# Side-chain swaps in a minibinder against single-stranded DNA-binding protein

The target is single-stranded DNA-binding protein from Alphaproteobacteria.

Target sequence: MQNVVFVGRLAADPQVTDDFGKAVFRLLENRGRDADGADRVVGVNCVSWAKGLNEKVIAPGLASGCEVMAIGAFVDNLYEAREGGQRAAKELVIRSLTVLDWASERSAGVPAAQAA

Starting binder: DLSREELLRAVARLFNTEVSPETYDRRGRGRYDPGSNIVEFVGDGDPSPFAMIIFFAMFLLSDEDISPDQLRIARKILRVLLRAANQ

Structure prediction before any mutation:
Amino acid sequence: MQNVVFVGRLAADPQVTDDFGKAVFRLLENRGRDADGADRVVGVNCVSWAKGLNEKVIAPGLASGCEVMAIGAFVDNLYEAREGGQRAAKELVIRSLTVLDWASERSAGVPAAQAA
Amino acid sequence: DLSREELLRAVARLFNTEVSPETYDRRGRGRYDPGSNIVEFVGDGDPSPFAMIIFFAMFLLSDEDISPDQLRIARKILRVLLRAANQ
């Protein structure tokens, strides 16, 4: 059994189907600089098949730049490449999503917590 | 601002009320990939999502050399855990 935890920010607004049956989004995490001084960015493609989560959390609450903690499992999504041959893309199938930064908090300019 | 040790103590308190010591020891502290923010749990059973969040927070906070960004994330996680525990 696989349980993956990934913390990152949405690369763009999530794409949610009209019936809320599917939501897709990409999470990015900047790991600082590598040994060569270039920024190291790690990305994960996420999918949610949970209508309740999609309708009540993802669609109304998330947008580009929101920070979330995703828990799920990777699956290979097989597809036919345009040049021929079978290829696989890994997707993180969401079991649990914890919102660390809501879109409303980002757009309202809510400051980071301050020392008293 | 709570220190790393204060945050760890707070998360450990939640562990003791929400996750059994046997489950914690059996599952270990997880596996952290330093090239990414991915943690895998290895063990005999399926942890609840709440338990996995607690394990991840403890994993981050157990590192005395925790980065400022990881500490920021851990603070946000604790806020979420406390809200969930109070419901």

All structures and binding effects described here are computed predictions, and none has been measured.

## Trial 1: V42K

V42K is predicted to be tolerated, with no real change from the starting binder, which remains the reference (the best design so far). Position 42 lies in a binder loop, where neither valine nor lysine keeps steady contact with the target. The added charge probably finds no partner to attract or repel.

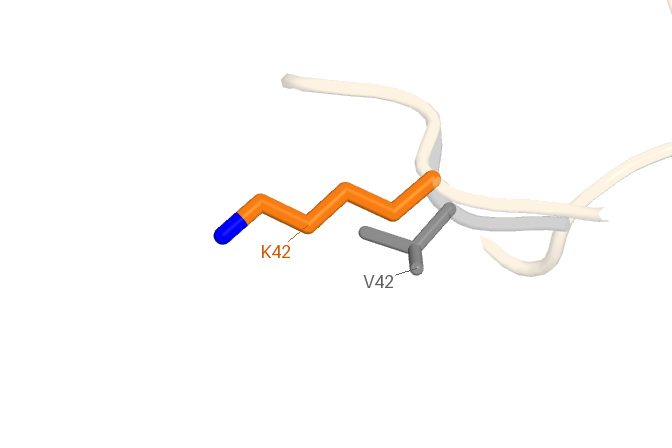
V42K, with no target residue near enough to draw; close-ups show the old side chain in gray, the new one in orange and target residues in blue. Dashes in these pictures mark polar contacts in a single prediction; only those that persist from model to model count as bonds in the text.

## Trial 2: Y32R

Y32R is predicted to be neutral, so the reference stays. This binder loop position has no lasting contact with the target before or after the swap, which likely explains why an aromatic ring can give way to a positive charge with so little effect.

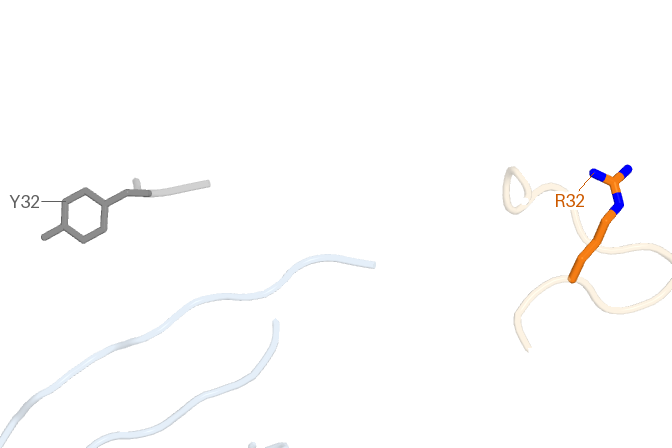
Y32R, with the old binder laid onto the new pose and no target residue within drawing range.

## Trial 3: Y24R/I53T

The Y24R/I53T variant is expected to be a stronger binder and becomes the reference. Position 24, in the binder's second helix, makes no steady target contact as either residue. In the third helix, I53 rests against target M69 and I71, while the smaller, more polar T53 keeps only M69. Elsewhere, binder N37 gains hydrogen bonds to target E29 and R31 and packs against R31.

Those loop contacts may contribute to the gain, but the swaps arrive together and neither can be credited alone.

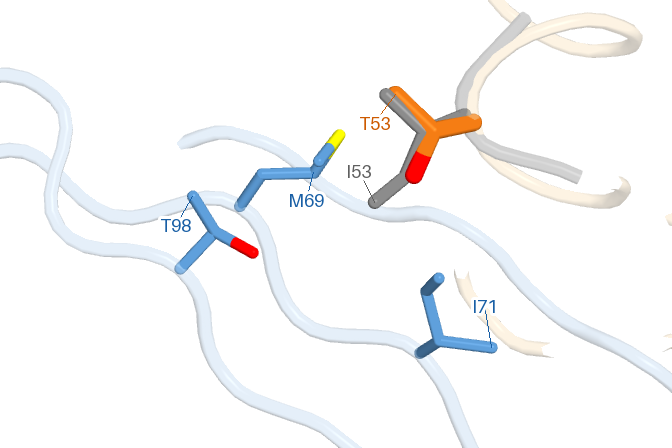
I53T beside target M69, I71 and T98.

## Trial 4: I77V

I77V is predicted to be tolerated but brings no gain, and it is not kept. In the binder's fourth helix, I77 lies against target M69, whereas the shorter valine meets L100. One hydrophobic contact replaces another, which plausibly accounts for the even result.

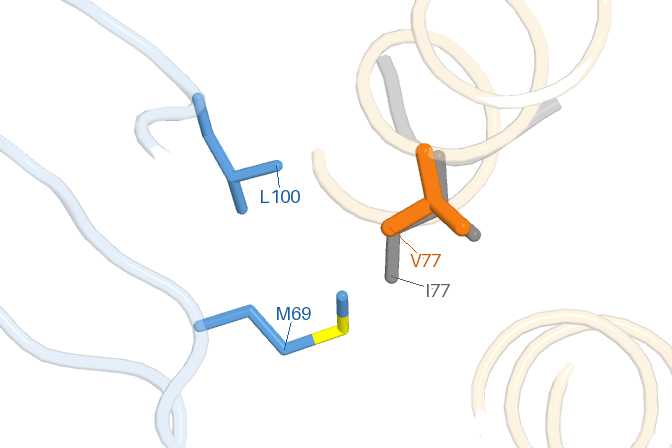
I77V with target M69 and L100.

## Trial 5: D46Y/R72S

Together, D46Y/R72S is predicted to make little difference, leaving the reference in place. Binder loop residue D46 touches target M1, and the larger tyrosine extends that packing to N3 and R95. Binder F41 also gains contact with target V5, and the backbone of binder G45 hydrogen-bonds to target N3.

In the fourth helix, R72 forms a salt bridge with target E67 but sits near the like-charged R9. Serine gives up both interactions. Gains and losses may cancel, or each swap may simply matter little.

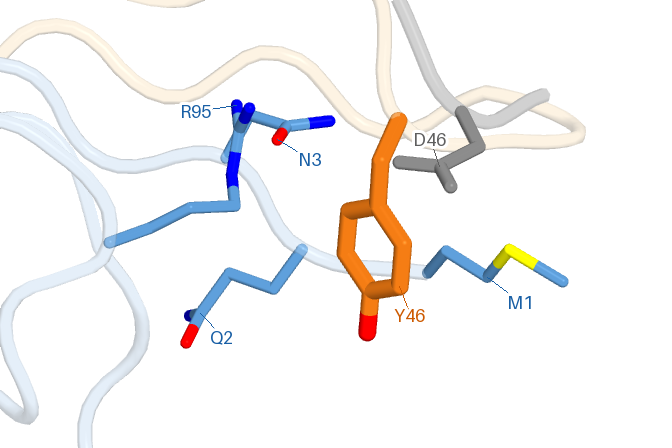
D46Y among target M1, Q2, N3 and R95.

## Trial 6: R72K

R72K on its own is predicted to be tolerated, and the reference keeps arginine. Lysine retains the positive charge yet holds no steady target contact, losing both the bridge to target E67 and the close approach to R9. That attraction and repulsion may roughly offset each other, making this salt bridge worth little overall.

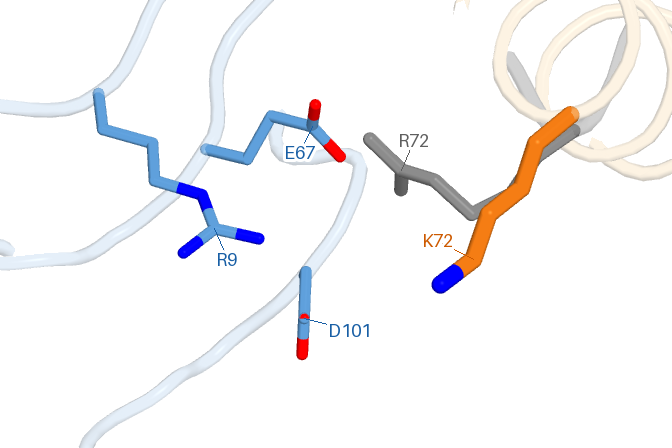
R72K near target R9, E67 and D101.

## Trial 7: V39A

With V39A, the design is expected to be a weaker binder, so the swap is dropped. V39 sits in the binder's first strand and pairs backbone to backbone with target V5. In the variant the pose shifts: A39 packs against target V57, hydrogen-bonds through its backbone to S96 and pairs with the backbone of L97. Binder N37 leaves target E29 and R31 to pair with V99, and binder F41 meets target R95.

Alanine can make the same backbone bonds as valine, so the effect is probably indirect. Valine's branched side chain favors an extended strand and may help hold the original pairing.

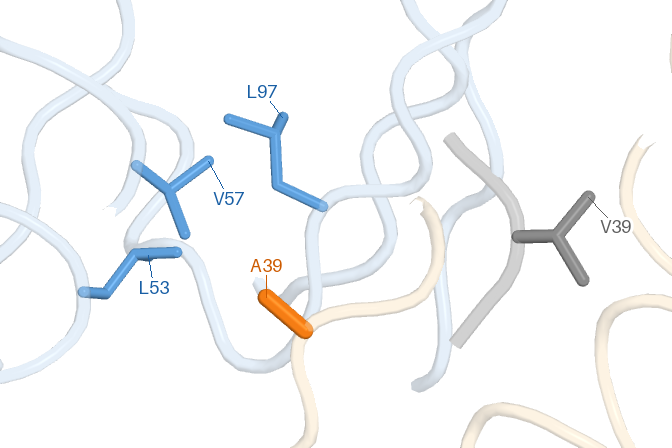
V39A with target L53, V57 and L97, the old binder laid onto the new pose.

## Trial 8: M52D

M52D is predicted to be severely damaging and is discarded. From the binder's third helix, M52 packs against target N3 and I71, which the short aspartate hardly reaches. Binder D46 also loses target M1, although the backbone of binder P34 gains a hydrogen bond to target R31. The likely cost is twofold: methionine's flexible nonpolar bulk is gone, and a charge that prefers water now faces a partly hydrophobic surface.

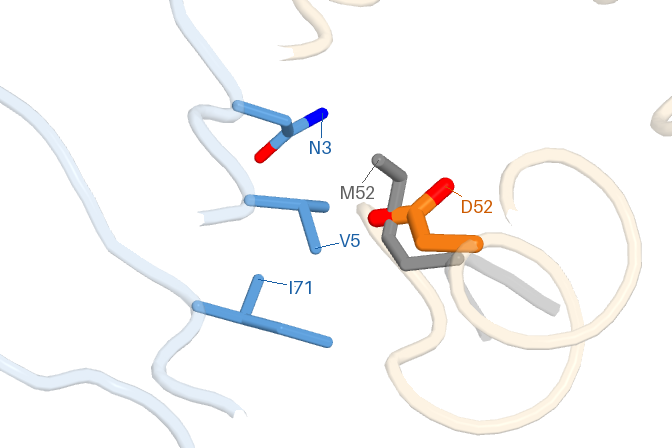
M52D facing target N3, V5 and I71.

## Trial 9: I77Q

A much weaker binder is expected from I77Q, so isoleucine stays. Where I77 packs against target M69, glutamine only grazes M69 and L100. Binder N37 loses its hydrogen bond to target R31, while the backbone of binder P34 gains one. Since valine is tolerated here, the position seems to need nonpolar character more than an exact size, and a polar amide suits these greasy neighbors poorly.

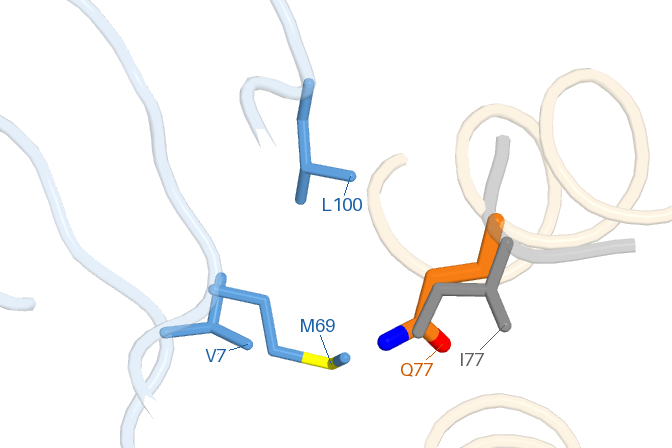
I77Q alongside target V7, M69 and L100.

## Trial 10: D33E

D33E is predicted to be advantageous and joins Y24R/I53T in the reference. Neither acidic residue makes steady target contact from this binder loop, but nearby N37 rearranges. It gives up its earlier hydrogen bonds to target E29 and R31 and its packing on R31. In exchange it pairs backbone to backbone with target V7, packs against V7 and forms a backbone hydrogen bond with E29.

The longer side chain may let the loop settle differently, extending the strand pairing that binder V39 makes with target V5.

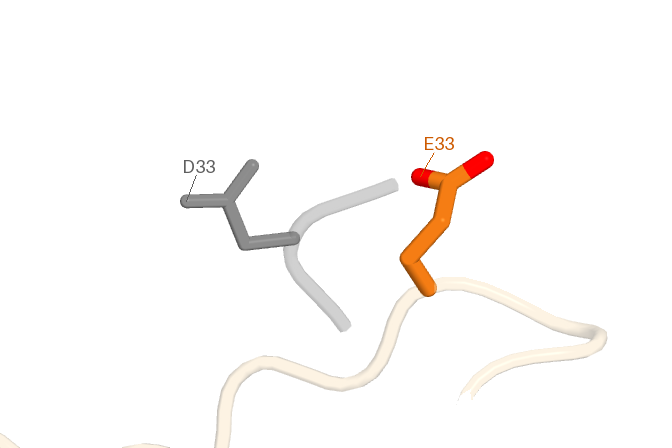
D33E, with the old binder laid onto the new pose and no target residue close enough to show.

## Trial 11: R26Q

The R26Q variant is expected to be a stronger binder and takes over as the reference. The swap removes a positive charge from the binder's second helix, where neither residue steadily touches the target. The only contact change is that binder M52 no longer packs against target V5, so the contacts do not explain the improvement.

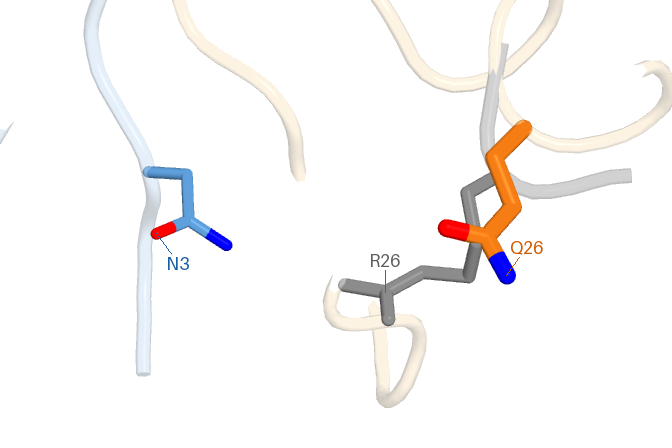
R26Q with target N3.

## Trial 12: K76Q/I77K

K76Q/I77K is predicted to be highly damaging and is not adopted. In the reference's fourth helix, K76 forms salt bridges with target E67 and D101, hydrogen-bonds to the backbone of L100 and packs against that residue. Binder I77 by now touches both M69 and L100. The variant cannot be placed on the target with confidence, so its contacts are unknown.

Glutamine cannot form salt bridges, and lysine at 77 would bring a charge to a hydrophobic patch. The I77Q result makes the latter a plausible cause, but the share due to K76Q is unresolved.

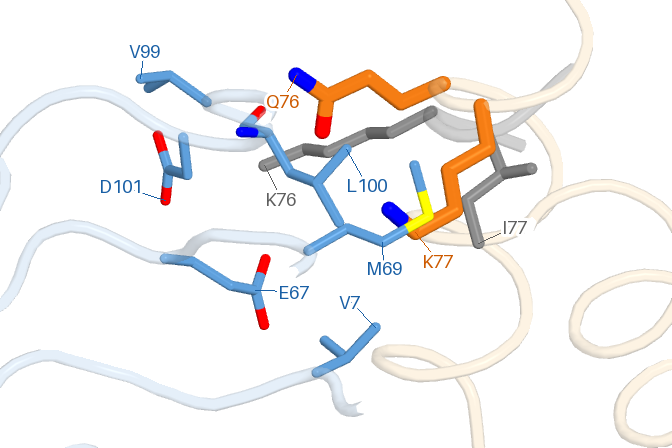
K76Q/I77K laid onto the earlier design's pose, near target V7, E67, M69, L100 and D101.

## Trial 13: P49L

P49L is predicted to be tolerated, without displacing the reference. P49, in the binder's third helix, rests on target S96. Leucine keeps that contact and also reaches I71. There appears to be room for a larger nonpolar group here, though the extra packing brings no evident benefit.

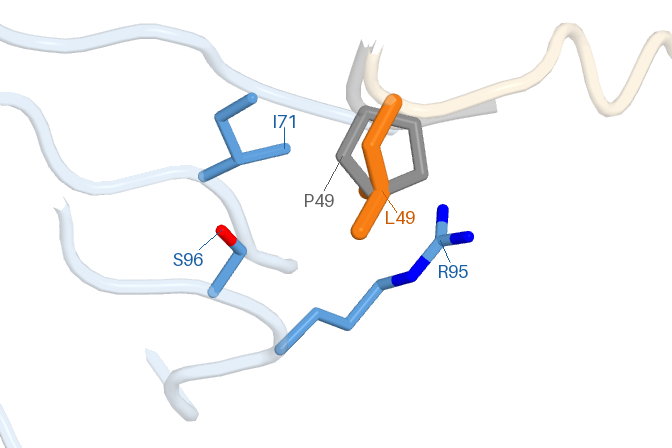
P49L next to target I71, R95 and S96.

## Trial 14: I38L

Predicted binding is essentially unchanged by I38L, and the reference retains isoleucine. On the binder's first strand, I38 packs against target V4, F6 and F74, while leucine keeps V4 and F6 but loses F74. Covering V4 and F6 with a hydrophobic group of similar size seems sufficient.

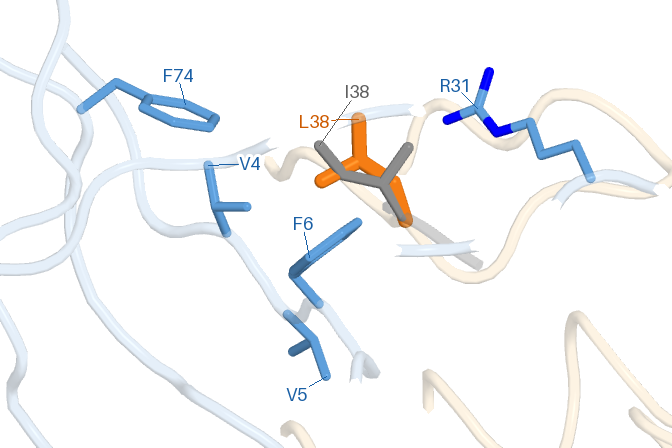
I38L against target V4, V5, F6, R31 and F74.

## Trial 15: N37V/M52R

The N37V/M52R variant is expected to be a far weaker binder and is set aside. In the reference, binder N37 pairs with the backbone of target V7, makes a backbone hydrogen bond with E29 and packs against both. Binder M52 covers target N3 and I71. No reliable binding arrangement emerges for the variant.

Valine might disturb the loop's shape, while arginine would put a charge where aspartate also fares badly. Either or both could be responsible.

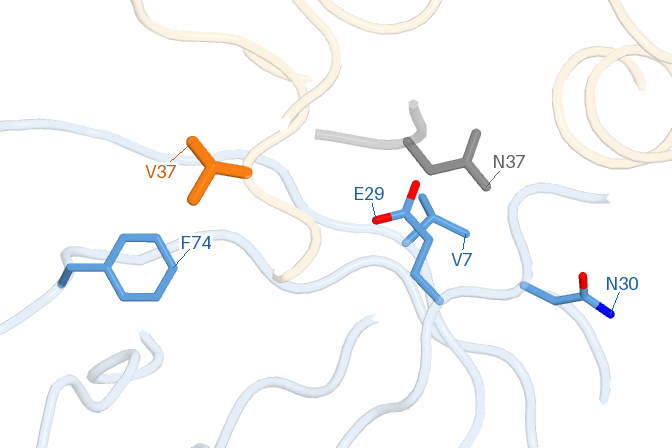
N37V laid onto the earlier design's pose, with target V7, E29, N30 and F74.

## Trial 16: N37L

N37L is predicted to be damaging, so the reference keeps asparagine. Leucine preserves the packing against target V7 and E29 and the backbone hydrogen bond with E29, but the backbone pairing with V7 disappears. Binder K76 also loses its hydrogen bond to target L100. New contacts, binder F41 against target V5 and binder G43 pairing with target M1, evidently do not compensate.

Asparagine readily adopts turn conformations, so it may position the backbone for pairing with V7 better than leucine does.

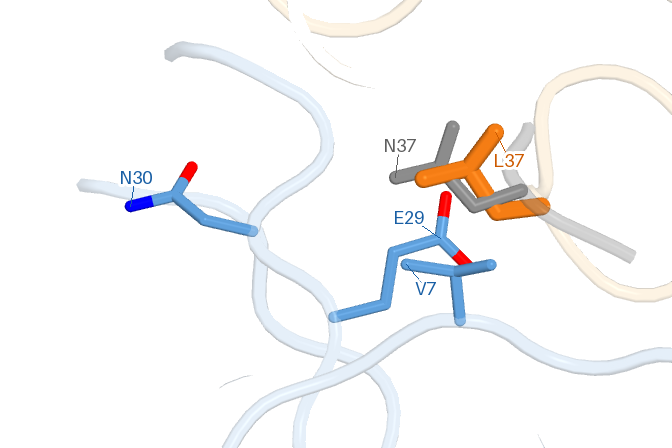
N37L beside target V7, E29 and N30.

## Final design

The best design overall carries Y24R/R26Q/D33E/I53T. It is expected to be a much stronger binder than the starting sequence, and its interface is predicted with confidence.

Final binder: DLSREELLRAVARLFNTEVSPETRDQRGRGRYEPGSNIVEFVGDGDPSPFAMTIFFAMFLLSDEDISPDQLRIARKILRVLLRAANQ

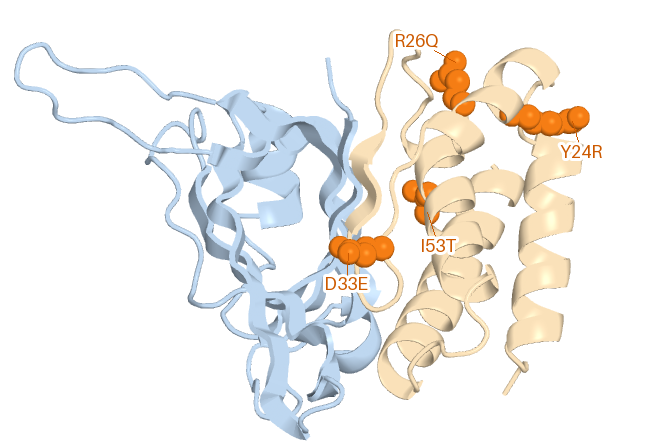
The whole final complex, with the target in pale blue, the binder in pale orange and side chains that differ from the start as orange spheres.

## What this target wants

The predictions favor a binder that lays a strand along the target's first strand, with binder N37, V39 and F41 pairing with the backbones of target V7, V5 and N3. Asparagine is preferred over leucine at 37, and valine over alanine at 39. Position 38 takes isoleucine or leucine to cover target V4 and F6.

They also favor largely nonpolar helix surfaces against the target's strands. Binder M52 covers target N3 and I71, F56 covers V5 and V7, and I77 covers M69 and L100. Valine serves at 77, and threonine works at 53 alongside R24. Charge at 52 and polar or charged groups at 77 are the clearest things to avoid.

Beside this patch, binder K76 bridges target E67 and D101 and seems worth keeping, although it is never changed alone. The R72 salt bridge appears dispensable, and added bulk at 46 or 49 shows no net gain. Away from direct contact, positions 32 and 42 accept positive charge, while the predictions favor glutamate at 33 and glutamine at 26, probably through indirect effects.